Replacements in a minibinder against a phasin family protein

The target is a bacterial phasin family protein, or possibly one domain of it.

Target sequence: MATPNPSEAELAFNNEVLECASYYQISSSAIANMNAPQMQAVGDRLLNSSKQAVSLAQQYQSKEDVESKLSEIKEKQLASLPNSKSLGSLMGKYKVSCKTLLAAPQKRLDYWIMATM

Starting minibinder sequence: MTKEEKYALMFKEIVKKSKKERRKELRKIAKRYSDEDLILMLDVLLKGVYDDGSPYQNEYAEMFFTLWDASIEIAGIPQDTLSQAILDFF

A model of the two together, with the target as the first chain:
Amino acid sequence: MATPNPSEAELAFNNEVLECASYYQISSSAIANMNAPQMQAVGDRLLNSSKQAVSLAQQYQSKEDVESKLSEIKEKQLASLPNSKSLGSLMGKYKVSCKTLLAAPQKRLDYWIMATM
Amino acid sequence: MTKEEKYALMFKEIVKKSKKERRKELRKIAKRYSDEDLILMLDVLLKGVYDDGSPYQNEYAEMFFTLWDASIEIAGIPQDTLSQAILDFF
Repeated sequence: MATPNPSEAELAFNNEVLECASYYQISSSAIANMNAPQMQAVGDRLLNSSKQAVSLAQQYQSKEDVESKLSEIKEKQLASLPNSKSLGSLMGKYKVSCKTLLAAPQKRLDYWIMATM
Repeated sequence: MTKEEKYALMFKEIVKKSKKERRKELRKIAKRYSDEDLILMLDVLLKGVYDDGSPYQNEYAEMFFTLWDASIEIAGIPQDTLSQAILDFF
């Protein structure tokens, strides 16, 4: 269950985590739009990564607040694309950072604790 | 020149050919190249699918699946191996 008043560090961490959740959802949708059974496992794994990110964020914010923030972030990420077929800018920004974050989320939260002191 | 850059240049020439010629070329590639190189080529083609400036995004997608299928059929790469390798590009 989320804390009622997340810290500045927890909010900053959650913003990054939910950016990754959104990136994985958008990537999974792009894979699904290829309409290729060969890629179904790739799309499913991307959605699982999004679910992992959402679960991390729910440690610090309510389910309702996480869903609202995720929707806001997704709108912004989609609006940032030059066209509906483009993922290159999102991949450049998020591929490495999201892999690193999901591999060691406490390490990233510790960074934000230090950065907000 | 990296292998990635070399393969990107190769695919820029192949993509301009007819659908029949592209299929023929990609099946030859599956016969000639190692599993590691075929996986790298699939990554290169997938990047072409999402290239904002390319007029050939749909053709790159077709080539990607042609090479994917040929990598399994001709090179004998397990489907799960290809799926995991492509997942690492995201």

All structures described here, and every gain, loss or lack of change in binding, are computed rather than measured.

The first candidate changes binder Ile86 to Val, in helix 5, and is predicted to improve binding. Isoleucine rests against target Val42, while valine keeps that contact and also meets target Met39. Elsewhere, binder Tyr50 gains a main-chain hydrogen bond with target Gly88. Valine is branched and nonpolar like isoleucine but one carbon smaller, which may let the helix settle more comfortably against this hydrophobic surface. This candidate becomes the working design.

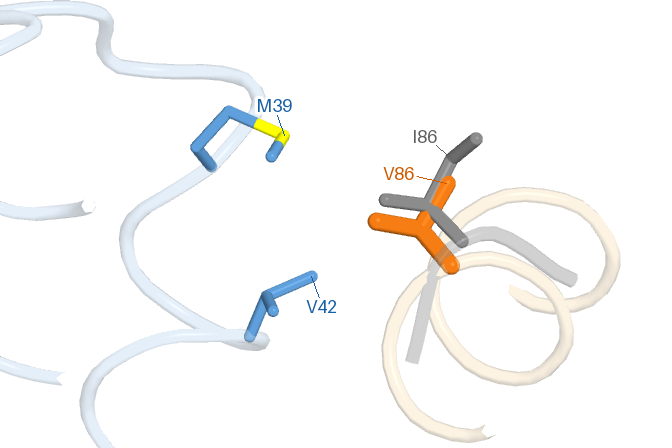
Binder Ile86 to Val, with the old side chain in gray, the new one in orange, and target Met39 and Val42 in blue. Throughout, dashed lines are the polar contacts of just the one model drawn; only those that persist from model to model count as bonds in the text.

Changing binder Phe65 to Tyr in helix 4, together with Phe90 to Pro at the C-terminus, makes predicted binding much weaker. In the working design, Phe65 lies against target Met34, Ala36, Gln38 and Met39. Binder Phe90 nestles among target Ser27, Ile31, Leu46 and Met91, and its backbone hydrogen-bonds to target Tyr23. The candidate cannot be placed reliably on the target, so its contacts are unknown. Adding a hydroxyl at one largely nonpolar patch and removing a ring from another could each be costly, but their effects cannot be separated here. Neither replacement is kept.

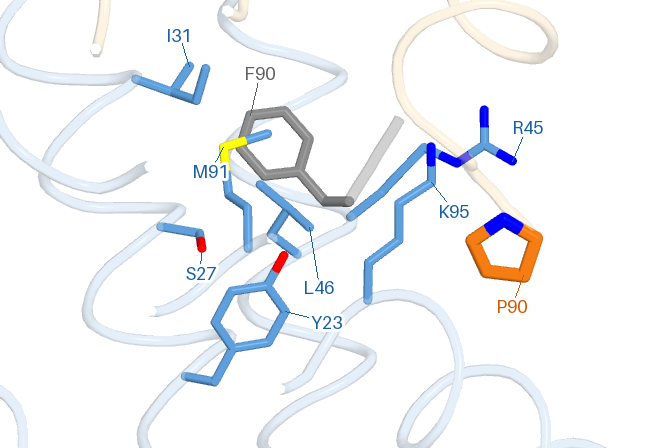
Binder Phe90 to Pro, overlaid on the earlier design's pose, with target residues including Tyr23, Ser27, Ile31, Leu46 and Met91.

Binder Asn58 to Gly, in helix 4, leaves computed binding about the same. Asparagine only grazes target Lys85, and glycine has no lasting partner. The hydrogen bonds from binder Tyr50 to target Gly88 and from binder Asp52 to target Ser86 also disappear, which suggests that neither is essential. The working design retains Asn58.

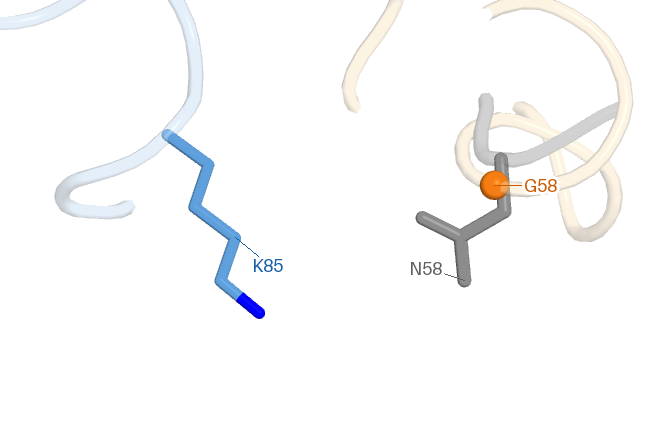
Binder Asn58 to Gly, shown with target Lys85.

With binder Gln84 to Tyr, in helix 5, predicted binding is essentially unchanged. Glutamine hydrogen-bonds to target Arg45, whereas tyrosine leans against it and binder Ser83 supplies a hydrogen bond instead. Binder Phe90 gains contact with target Leu87, but binder Asp52 and Asp88 lose their hydrogen bonds to target Ser86 and Lys99, respectively. Arginine can pair with either polar groups or aromatic rings, and the exchanges appear to balance. The replacement is not carried forward.

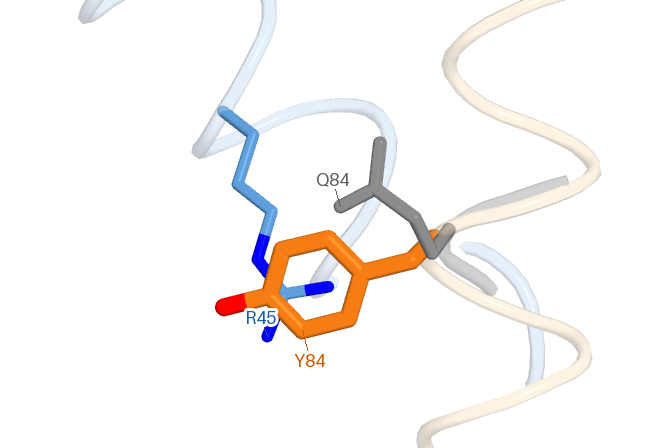
Binder Gln84 to Tyr, shown with target Arg45.

The next candidate changes binder Phe65 to Leu, and computed binding goes up sharply. Leucine keeps the ring's contacts with target Ala36, Gln38 and Met39 but gives up target Met34, which binder Phe64 now touches. Binder Gln57 reaches target Lys85, binder Tyr50 trades its hydrogen bond with target Gly88 for one to the backbone of target Ala30, and binder Phe90 loses target Met91. A compact, branched side chain may fit here better than a ring and allow its neighbours to seat themselves. Leu65 joins Val86 in the working design.

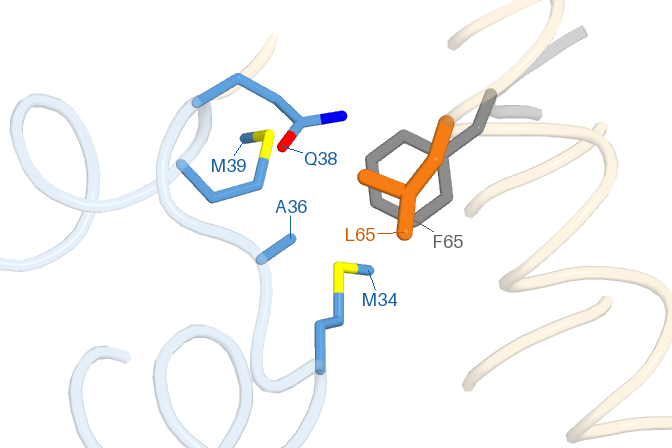
Binder Phe65 to Leu, with target Met34, Ala36, Gln38 and Met39.

Binder Tyr50 to Leu, in helix 3, makes little difference to predicted binding. Tyrosine contacts target Ala30, Lys85 and Leu87 and hydrogen-bonds to the backbone of that alanine. Leucine keeps only target Leu87, with which it also forms a main-chain hydrogen bond. Meanwhile, the backbone of binder Asp52 bonds to target Ser86, and binder Leu65 meets target Met34. These additions may offset the loss of the ring. Tyr50 stays.

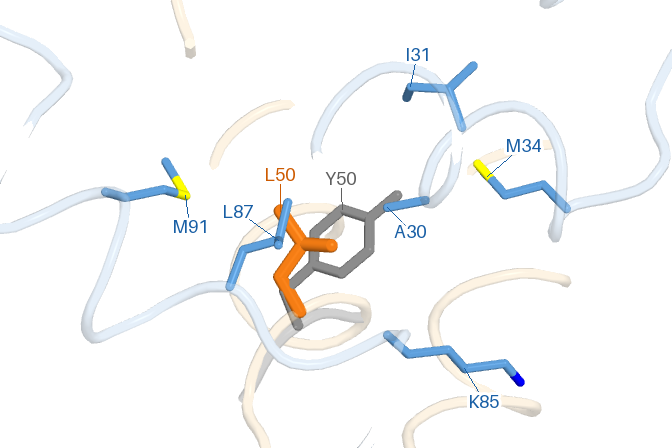
Binder Tyr50 to Leu, with target residues including Ala30, Met34, Lys85 and Leu87.

Changing binder Leu65 to Met is predicted to impair binding severely. Where leucine touches target Ala36, Gln38 and Met39, methionine touches only the alanine. Binder Gln57 also loses target Lys85, binder Phe89 loses target Met91, and the backbone of binder Asp88 no longer bonds to target Lys95. Phenylalanine, leucine and methionine are all hydrophobic, so the preference for leucine probably reflects shape. The working design keeps Leu65.

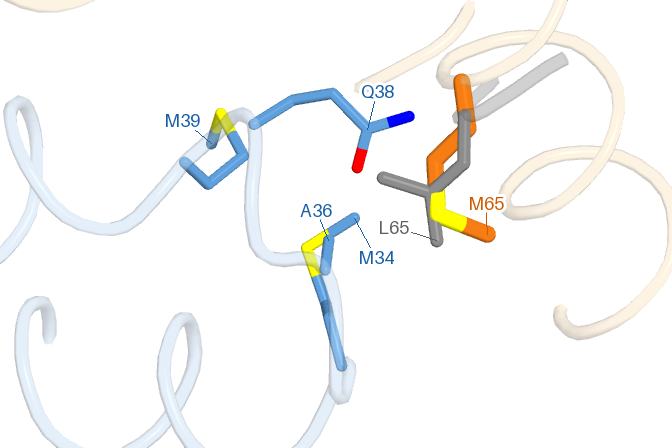
Binder Leu65 to Met, with target Met34, Ala36, Gln38 and Met39.

After binder Val86 to Asn, computed binding goes down steeply. Asparagine still reaches target Met39 but loses target Val42, which both valine and isoleucine contact and which binder Phe90 now touches. Binder Leu65 shifts from target Met39 to Met34, and binder Asp88 loses its backbone hydrogen bond to target Lys99. Asparagine is close to valine in size, so the likely cost is a polar amide left without a partner on a nonpolar surface. Val86 is retained.

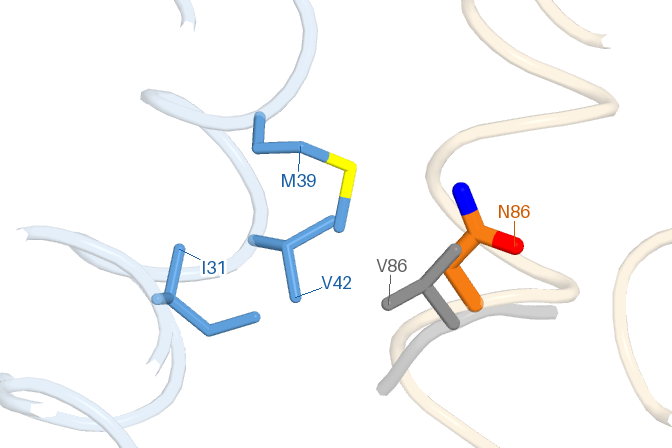
Binder Val86 to Asn, with target Ile31, Met39 and Val42.

Binder Asn58 to Glu has no appreciable effect on predicted binding. In the current working design, the asparagine hydrogen-bonds to target Lys85, and glutamate turns this into a salt bridge. Binder Gln57 loses its contact with that lysine, while binder Val49 gains one with target Met34. Charged groups must shed some water to pair, which may explain why the bridge brings no net benefit. Asn58 remains in place.

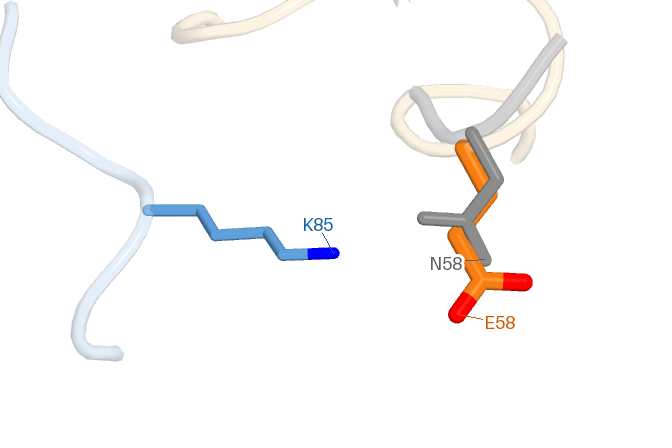
Binder Asn58 to Glu, shown with target Lys85.

With binder Phe90 to Ser, predicted binding is far weaker. Phenylalanine sits against target Ser27, Ile31 and Leu46, with its backbone bonded to target Tyr23, but no dependable bound arrangement emerges for the serine candidate. Serine could in principle make the same backbone bond, so the large nonpolar ring is probably what anchors this end of the binder. That reading also fits the earlier candidate containing Pro90. The working design keeps Phe90.

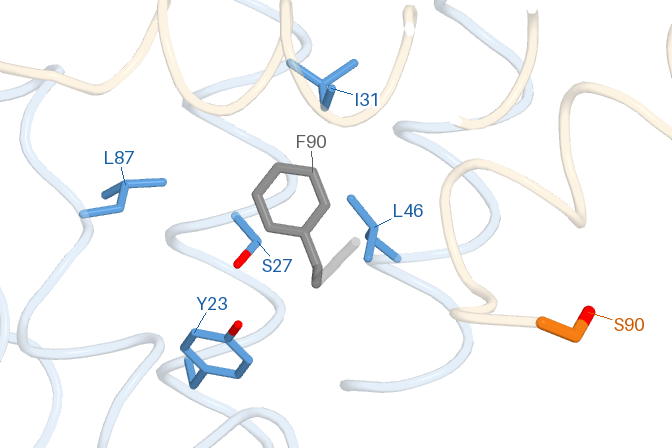
Binder Phe90 to Ser, overlaid on the earlier design's pose, with target Tyr23, Ser27, Ile31, Leu46 and Leu87.

Binder Ala61 to Gln, in helix 4, makes predicted binding stronger. Alanine has no consistent contact with the target, whereas glutamine lies against target Met34 and hydrogen-bonds to target Lys85. Its length and polar tip seem suited to a spot where a nonpolar side chain and a charged one are both within reach. Binder Asp52 gains a hydrogen bond to the backbone of target Gly88, while binder Tyr50 and Asp88 lose theirs to target Ala30 and Lys95, respectively. Gln61 enters the working design.

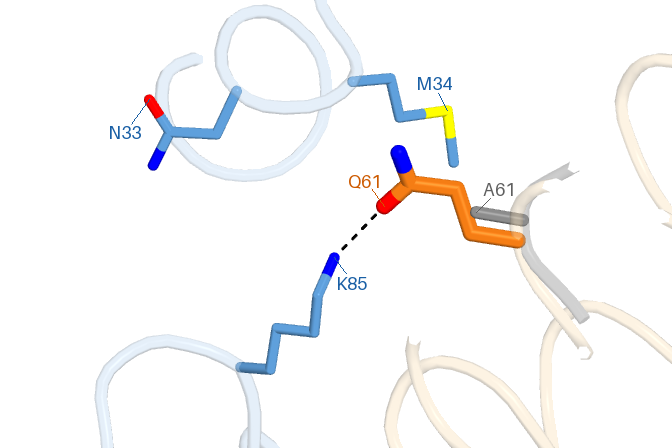
Binder Ala61 to Gln, with target Asn33, Met34 and Lys85.

A candidate combining binder Arg32 to Lys in helix 2 with Trp68 to Phe in helix 4 leaves computed binding roughly level. Neither side chain at position 32 engages the target steadily, and both rings at position 68 contact target Gln38 and Met39, so the smaller ring appears sufficient. Binder Gln79 and Asp88 gain hydrogen bonds with target Gln38 and Lys95, respectively, while binder Leu65 and Val86 lose touch with target Met39. This pair is not adopted.

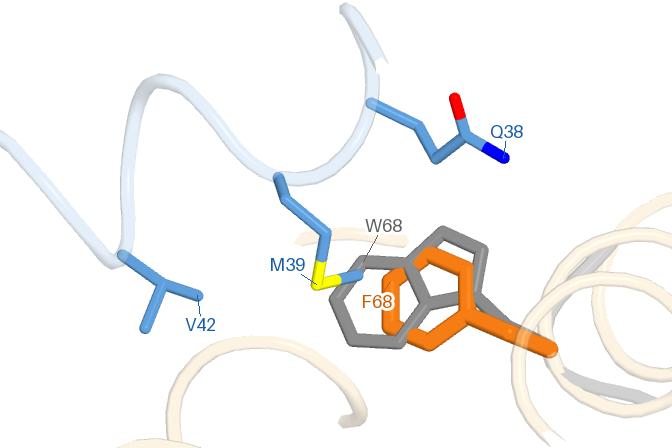
Binder Trp68 to Phe, with target Gln38, Met39 and Val42.

Combining binder Asp51 to Val, in helix 3, with Trp68 to Phe is predicted to improve binding. Aspartate only brushes target Ser86, while valine rests on target Gly88 and Met91, a plausible home for a small nonpolar group. Binder Phe68 again preserves the contacts with target Gln38 and Met39. Binder Tyr50 gains contact with target Met34 and hydrogen bonds to the target backbone at Ala30 and Gly88. Binder Asp52 lets go of target Ser86 and Gly88, and binder Leu65 of target Met39. Neither replacement is tested alone, so the gain belongs to the pair, and both enter the working design.

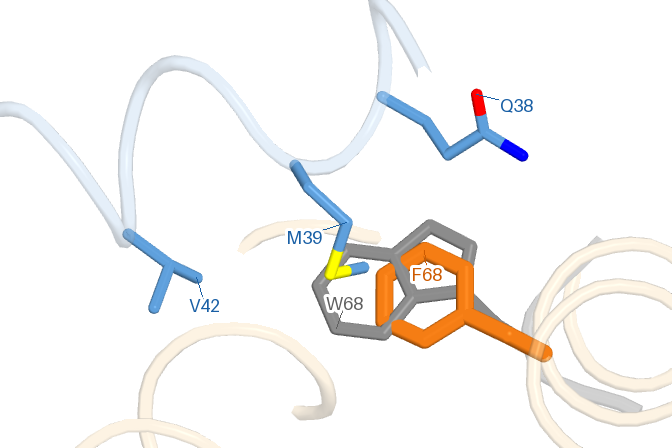
Binder Trp68 to Phe in this candidate, with target Gln38, Met39 and Val42.

Binder Leu87 to Trp, in helix 5, leaves predicted binding much as it is. Leucine touches target Val42, Arg45 and Leu46. Tryptophan gives up the valine but reaches target Lys99, to which its backbone also hydrogen-bonds. The site seems to have room for a larger hydrophobic group without rewarding it, and the binder keeps its leucine.

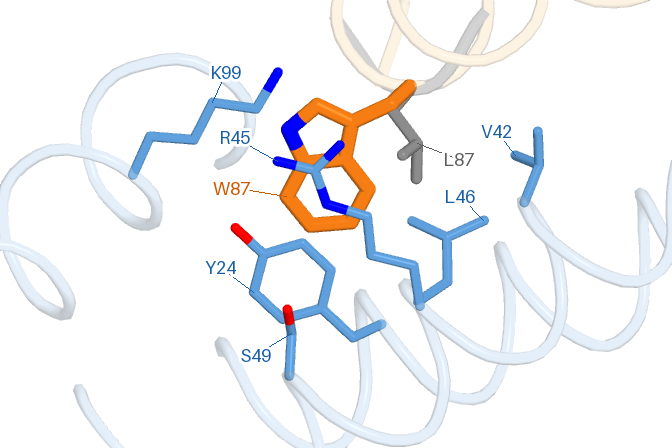
Binder Leu87 to Trp, with target residues including Val42, Arg45, Leu46 and Lys99.

After binder Tyr50 to Phe, computed binding holds about steady. The ring still contacts target Ala30, Met34, Lys85 and Leu87, and the main-chain hydrogen bonds with target Leu87 and Gly88 persist. Only the hydroxyl's bond to the backbone of target Ala30 is lost. That bond appears dispensable, in agreement with the leucine candidate at this position. The working design retains Tyr50.

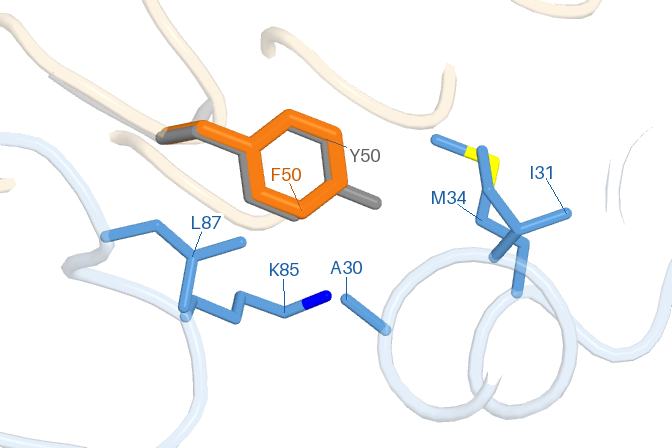
Binder Tyr50 to Phe, with target Ala30, Ile31, Met34, Lys85 and Leu87.

Changing binder Pro55 to Ser, in the loop between helices 3 and 4, is about neutral for predicted binding. Neither residue makes sustained contact with the target, and any flexibility that serine adds to the loop seems to matter little. Pro55 stays.

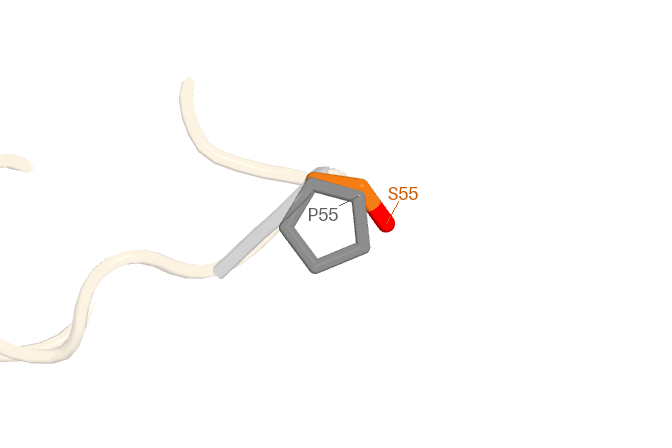
Binder Pro55 to Ser, with no target residue near enough to be drawn.

The best design overall carries Asp51 to Val, Ala61 to Gln, Phe65 to Leu, Trp68 to Phe and Ile86 to Val. Its predicted binding is much stronger than that of the starting design, and its interface is modelled with confidence.

Final minibinder sequence: MTKEEKYALMFKEIVKKSKKERRKELRKIAKRYSDEDLILMLDVLLKGVYVDGSPYQNEYQEMFLTLFDASIEIAGIPQDTLSQAVLDFF

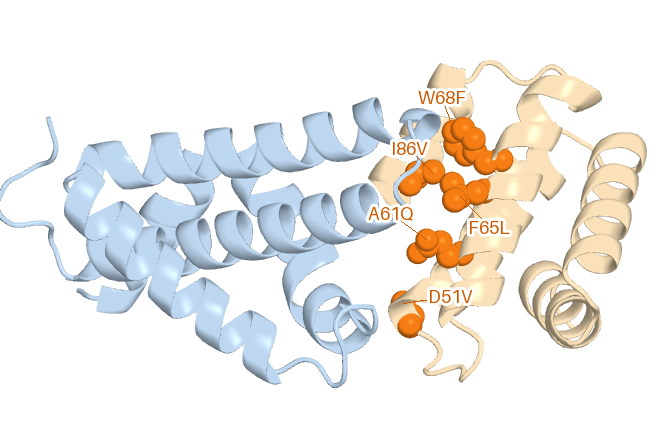
The final complex, with the target in pale blue, the binder in pale orange, and side chains that differ from the start as orange spheres.

For this target, the predictions favor well-fitted nonpolar side chains on the helical surface formed by target Ile31, Met34, Met39, Val42 and Leu46. The clearest preferences in the binder are a large ring at Phe90, a branched leucine at position 65 and a small hydrophobic valine at position 86, with binder Phe64 and Leu87 adding to the packing. They also favor glutamine at binder position 61, spanning target Met34 and Lys85, and the pairing of binder Val51, against target Gly88 and Met91, with binder Phe68, against target Gln38 and Met39. Binder position 50 accepts tyrosine, phenylalanine or leucine.

The predictions argue against removing the ring at binder position 90, placing a polar amide at 86, or using methionine or phenylalanine in place of leucine at 65. Extra bulk at binder positions 84 and 87 and a salt bridge from position 58 are tolerated but bring no computed gain.